Mutational analysis of a minibinder against an HNH endonuclease

The starting design is a helical minibinder of 91 residues that lies against its target, an HNH endonuclease, mainly through its second helix. However reasonable they look, the structures and binding effects described here are computed, and none has been measured.

Target sequence: MTAGREDETGGPISGGPIDFDRLAVIRERFATDDRFTEVNDQPSFAPERLVCQYDRRLYPDRVQSARLEIVWFESGDFSLHYHETHETGAFNHRWDRHPSGHNTRDHIHPGPEAPTPGDDTTHPTDWRDVLSMALSEIDDRQRGFWIR

Starting design: GIKEILAEILAIVEKKSKESKFKTQIMIKAYEIVAAAEALDKEAFDKAAAELEKLAADYAKKHPEFAKDFEELKKLIEELKKEFEELLKSN

Here is the predicted structure of the unmutated complex.
């Protein structure tokens, strides 16, 4: 039985106060990570998310750019959005923790289209492990462009 | 071949490295080696391979527990160079 309404597709998930302290800690951690060339708050005057631009040397020329966007709420909910721009399209993948009409609280919207509904899963409890998981999966995708 | 050897190098670094910076630097050099090999560019290949070895050597100096892994990486880099020389001869 498919019950419930779709209410997770787009934009910021689950609302509530942004965890500005958590985002600031992540920003400082990622600012010294060599995989990123820029790590910026968006919008700069009232930061709601962190935007981390990947070093293009990790990608073949056909991938024009790649970024990871991070939103974290005081509730512990989060959304991680990995995006690549290609000459002929895009790749989008999300890792989410928030209430959903179609998925469990922990879920993903798998690349390349990040469809809704996504796939149910269980993310690590610790925010550091969540980020480590996502970064590792992105590393694996990068390696796949070069080594298969 | 070259990609299989690079996969072994990356697997060692992923499994044994404690530093994200080192892993990222090795990945970039490995991908530069792939690009150089595809272009049959010996100068670029030799430069990237030498830089990869230096990164591993510097890391092994800071992390003595990596010493055996570094010796294995050196052997894999030599195999990589031999594979590339064979590629150049057949093209």

Along binder helix 2, Lys21 and Thr24 rest on the target loop containing Asp34 and Arg35, and Lys23 forms a salt bridge with target Asp139. Binder Met27, Ile28, Tyr31 and Val34 cover a helical surface made of target Arg57, Leu58, Asp139, Arg143 and Trp146. From helix 1, Lys3 hydrogen-bonds to the backbone of target Trp146, and Leu10 lies against target Arg143 and Ile147. Every mutation is made in the binder, and each mutant is compared with the working design, the best so far.

(1) Serine 20, which grazes target Asp33 and Arg35, is changed to alanine, and valine 34, which rests on target Trp146, to methionine. The pair is predicted to be severely damaging. No reliable bound structure emerges, and the two effects cannot be separated.

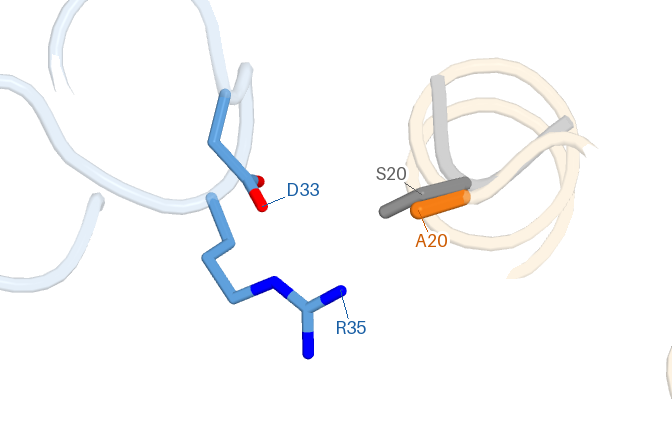
Serine 20 to alanine, overlaid on the earlier pose near target Asp33 and Arg35, with the old side chain gray, the new one orange and target residues blue. The close-ups each come from a single predicted structure, whose polar contacts are dashed; the description keeps to bonds found in a majority of the models.

(2) Valine 34 to phenylalanine alters only the residue on target Trp146. This mutant is expected to be a far weaker binder. It cannot be placed on the target with confidence; the space beside the indole may suit a small side chain better than a second ring.

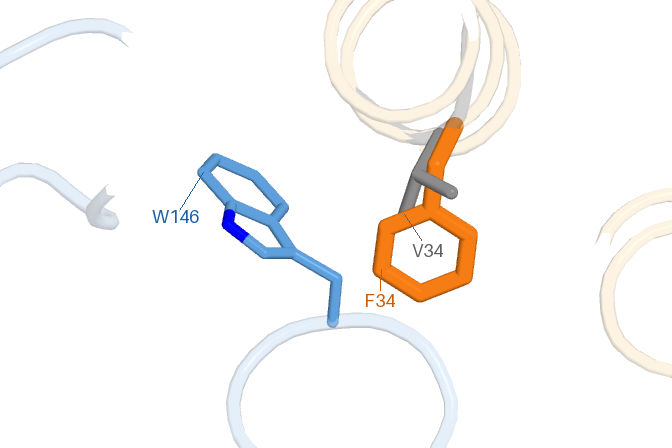
Valine 34 to phenylalanine, overlaid on the earlier pose beside target Trp146.

(3) Lysine 21 to leucine replaces a side chain lying against target Asp34. The mutation is predicted to impair binding greatly. The binding mode becomes uncertain, possibly because the acidic loop favors a positive neighbor over a hydrophobic one.

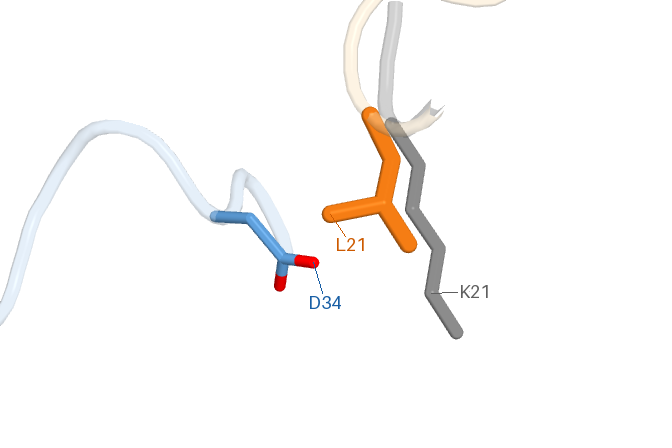
Lysine 21 to leucine, overlaid on the earlier pose beside target Asp34.

(4) Leucine 10 to phenylalanine accompanies tyrosine 31 to isoleucine. The leucine touches target Arg143 and Ile147; the tyrosine touches target Leu58, Arg143 and Trp146 and hydrogen-bonds to the Arg143 backbone. Together they are predicted to be highly damaging. Phe10 keeps both contacts, but Ile31 loses Arg143 and binder Val34 leaves Trp146. A new salt bridge from binder Glu14 to Arg143 apparently cannot compensate.

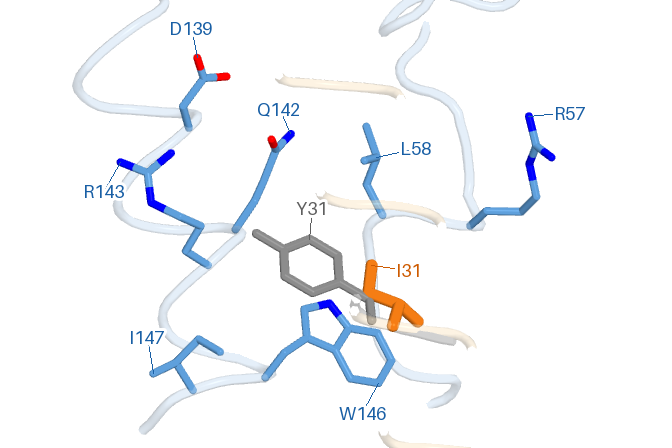
Tyrosine 31 to isoleucine, with target Leu58, Arg143, Trp146 and their neighbors.

(5) Serine 20 to phenylalanine and glutamate 32 to methionine alter light contacts, the first with target Asp33 and Arg35, the second with target Arg57. A much weaker binder is expected. Phe20 only brushes target Arg35 and Ser132, Met32 finds no partner, and binder Met27 loses target Asp139. Both hydrophobic groups probably remain poorly buried.

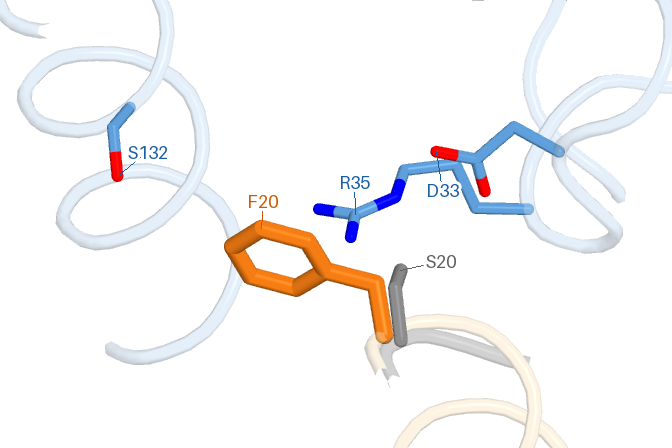
Serine 20 to phenylalanine, near target Asp33, Arg35 and Ser132.

(6) Valine 34 to glutamate puts a charge at the contact with target Trp146. It is predicted to impair binding severely. The binder sits differently, and Glu34 makes no lasting contact. With mutant 2, this suggests that the site prefers a compact, nonpolar residue.

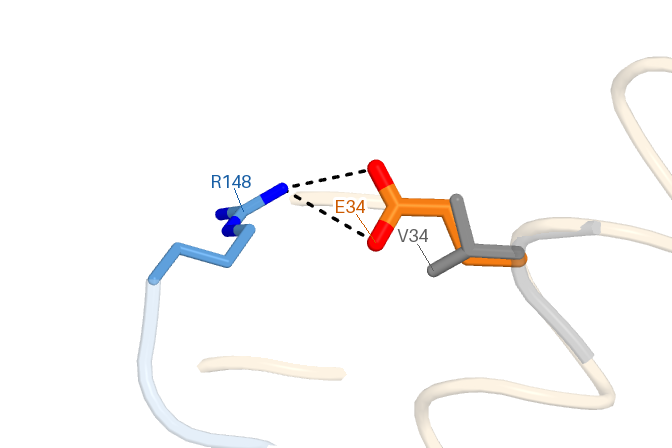
Valine 34 to glutamate, with the earlier binder overlaid on the mutant's pose and target Arg148 drawn.

(7) Glutamate 32, at the edge of target Arg57, becomes glutamine, and serine 90, off the interface in helix 4, becomes alanine. The combination is predicted to be advantageous and becomes the working design. Contacts at both positions are unchanged and do not explain the gain. Alanine may stabilize its helix, but neither mutation is tested alone.

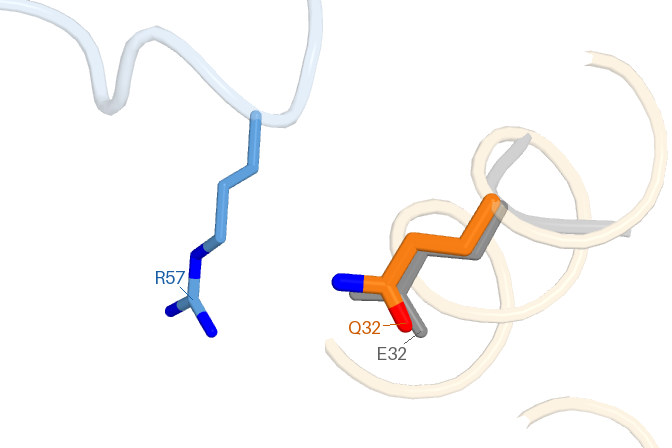
Glutamate 32 to glutamine, beside target Arg57.

(8) Glutamate 65 to aspartate shortens a helix 4 residue with no regular target contact. The change is predicted to be tolerated, without benefit, and is not kept. Asp65 retains the charge and also stays off the target, which probably explains the indifference.

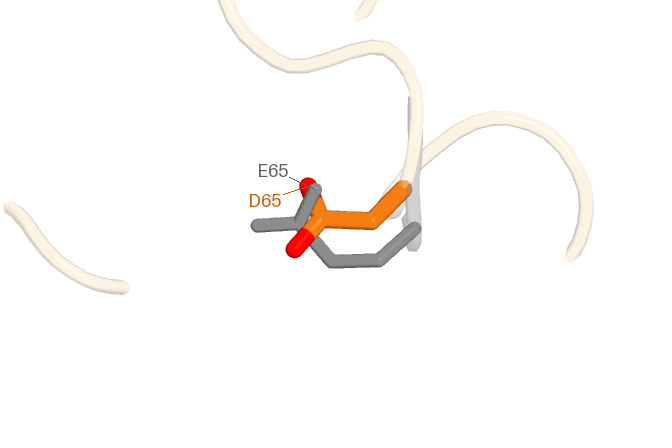
Glutamate 65 to aspartate, with no target residue close enough to draw.

(9) Lysine 3 to arginine changes a residue that, in the current working design, only skims target Trp146 and Ile147. The mutant is expected to be a weaker binder. Arg3 hydrogen-bonds to the Trp146 backbone, but binder Gln25 loses its hydrogen bond to target Asp34, and binder Met27 leaves target Asp139. A gain at one end may disturb the fit elsewhere.

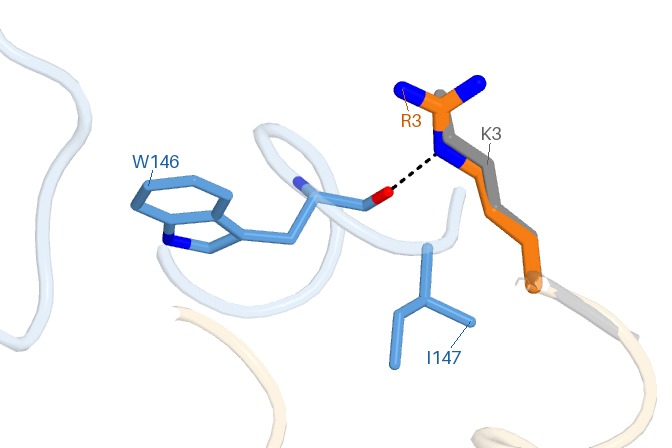
Lysine 3 to arginine, near target Trp146 and Ile147.

(10) Alanine 11 to aspartate adds a charge at a helix 1 position with no persistent target contact. It is predicted to improve binding and is carried forward. Asp11 forms a salt bridge with target Arg143, likely adding charge complementarity to a side chain already flanked by binder Leu10 and Tyr31.

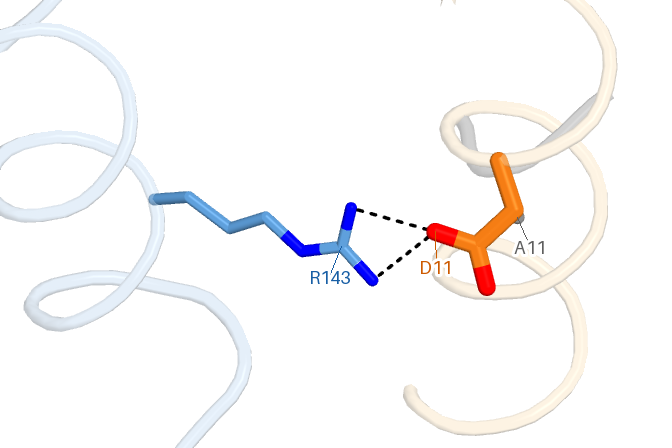
Alanine 11 to aspartate, beside target Arg143.

(11) Lysine 18 to tyrosine alters a loop residue that stays off the target. Predicted binding is about the same, and the working design stands. Tyr18 gains no partner. Binder Met27 loses target Leu58 and Asp139, suggesting that those contacts contribute little.

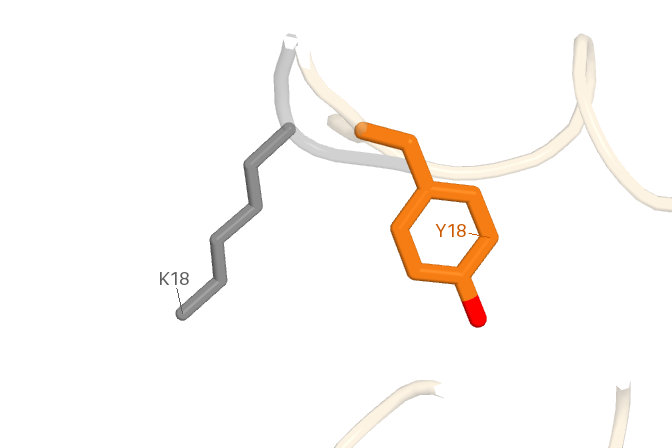
Lysine 18 to tyrosine, with no target residue in drawing range.

(12) Alanine 90 to lysine revisits a helix 4 position outside the interface. This mutation is predicted to be tolerated but is not adopted. Lys90 does not engage the target either, so alanine seems to have no unique role here.

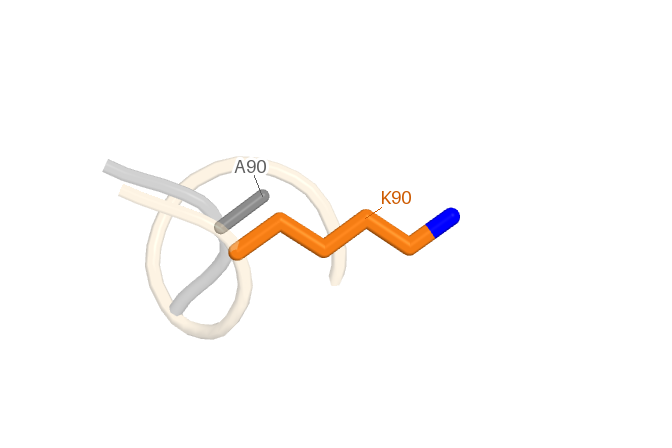
Alanine 90 to lysine, with no target residue nearby.

(13) Aspartate 11, paired with target Arg143, is changed to serine, and serine 17, a noncontacting loop residue, to alanine. The mutations are predicted to impair binding. Neither new residue holds a contact, and binder Met27 leaves target Leu58 and Asp139. Given mutant 10, the lost salt bridge is the likeliest cause, although Ala17 may contribute.

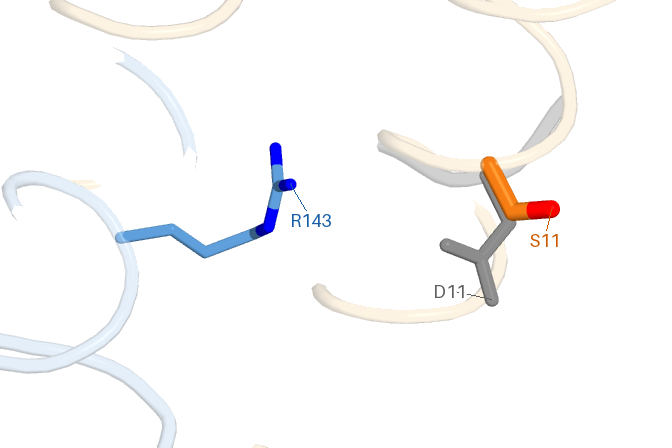
Aspartate 11 to serine, beside target Arg143.

(14) Leucine 10 to tryptophan is combined with methionine 27 to arginine. The leucine lies on target Arg143, and the methionine on target Leu58 and Asp139. The result is expected to be a far weaker binder. Trp10 still touches Arg143, while Arg27 forms a salt bridge with Asp139 and hydrogen bonds to its backbone and to target Gln142. However, Arg27 approaches the like charge of target Arg35, and binder Lys3 loses its hydrogen bond to the target Trp146 backbone. This mutant alone cannot show which mutation is responsible.

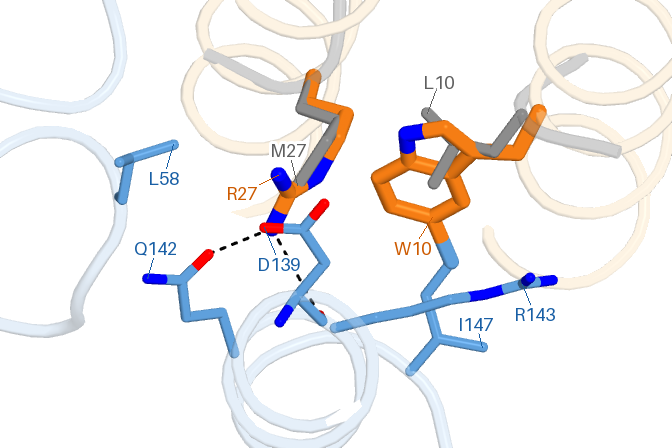
Methionine 27 to arginine and leucine 10 to tryptophan, with target Leu58, Asp139, Gln142, Arg143 and Ile147.

(15) Tyrosine 31 to isoleucine, now alone, replaces the ring spanning target Leu58, Arg143 and Trp146. It is predicted to be very damaging. Ile31 keeps Leu58 and Trp146 but loses both the packing and the backbone hydrogen bond with Arg143, and surrounding contacts rearrange. Isoleucine appears too short to bridge the site, which could also account for mutant 4.

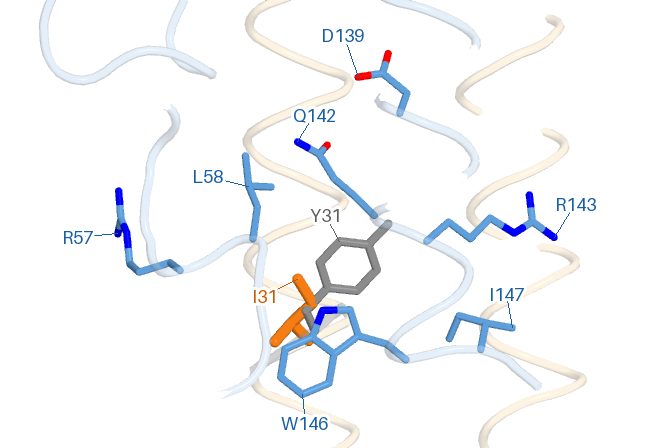
Tyrosine 31 to isoleucine, among target residues including Leu58, Arg143 and Trp146.

(16) Glutamine 25 to methionine substitutes a residue hydrogen-bonded to target Asp34. A far weaker binder is expected. No dependable complex is obtained, plausibly because methionine, though similar in size, cannot donate that hydrogen bond.

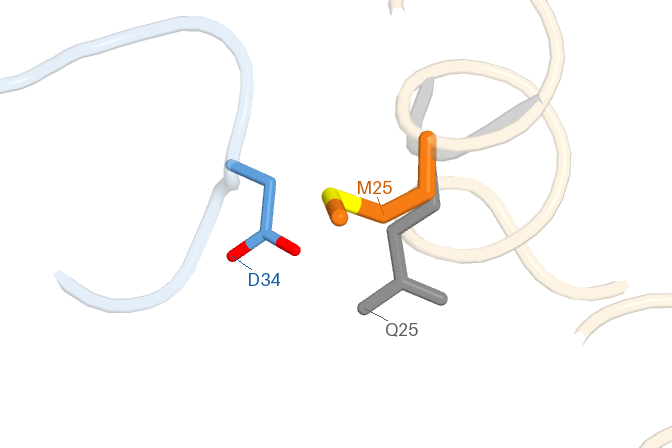
Glutamine 25 to methionine, overlaid on the earlier pose beside target Asp34.

(17) Leucine 10, against target Arg143, becomes glutamate, and threonine 24, against target Asp34 and Arg35, becomes lysine. The pair is predicted to impair binding sharply, and the binder's placement is uncertain. Although each new charge has a potential partner, lost nonpolar packing or crowding at the loop may outweigh any attraction.

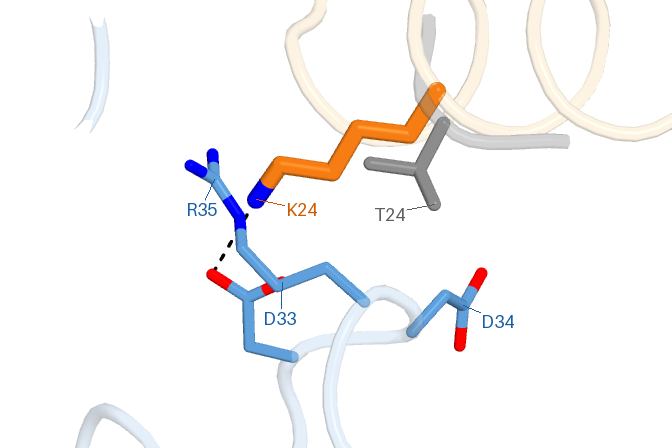
Threonine 24 to lysine, near target Asp33, Asp34 and Arg35.

(18) Methionine 27 to arginine, by itself, changes the residue touching target Leu58 and Asp139. The mutant is expected to be a stronger binder and becomes the working design. Arg27 gives up Leu58 but forms a salt bridge with Asp139, and binder Lys21 gains one with target Asp34. These pairs seem to outweigh repulsion from nearby target Arg35. In hindsight, mutant 14 probably suffers from Trp10, alone or in combination with Arg27.

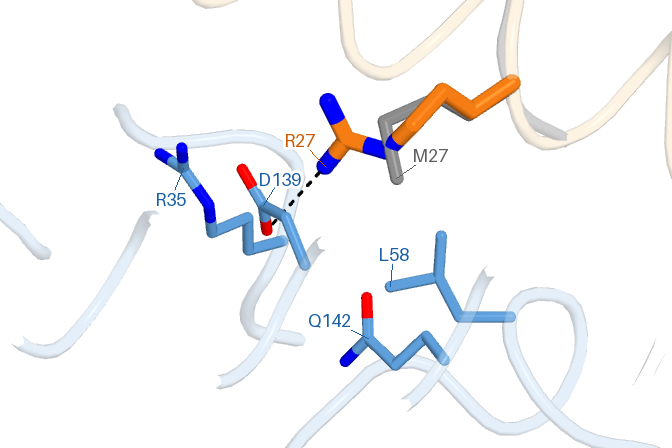
Methionine 27 to arginine, with target Arg35, Leu58, Asp139 and Gln142.

Mutant 18 is the best design overall. It carries alanine 11 to aspartate, methionine 27 to arginine, glutamate 32 to glutamine and serine 90 to alanine. Its interface is modelled with confidence, and it is expected to be a far stronger binder than the starting design.

Final design: GIKEILAEILDIVEKKSKESKFKTQIRIKAYQIVAAAEALDKEAFDKAAAELEKLAADYAKKHPEFAKDFEELKKLIEELKKEFEELLKAN

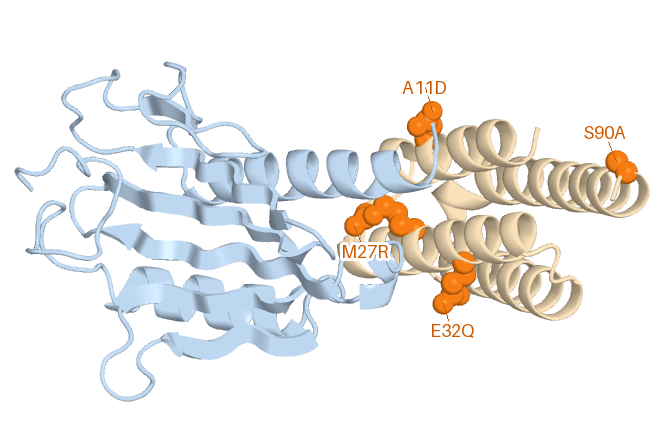
The final complex, with the target pale blue, the binder pale orange and side chains that differ from the start as orange spheres.

Against this target, the predictions favor a closely fitted nonpolar patch bordered by complementary charges. On the binder, the patch comprises tyrosine at 31, spanning target Leu58, Arg143 and Trp146, a compact valine at 34 against Trp146, and leucine at 10 against Arg143, although position 10 is varied only in double mutants. Binder Ile28, never varied, covers target Arg57 and Leu58. The favored charges are aspartate at 11, facing target Arg143, and arginine at 27, facing target Asp139. Target Asp34 is best served by lysine at 21 and a hydrogen-bond donor such as glutamine at 25, with binder Thr24 alongside.

The predictions disfavor a bulky or acidic residue at 34, a shorter aliphatic residue at 31, and hydrophobic replacements at 21 or 25. Arginine at 3 and tryptophan at 10 also warrant caution, while the single mutations at 18, 65 and 90, away from the target, make little predicted difference.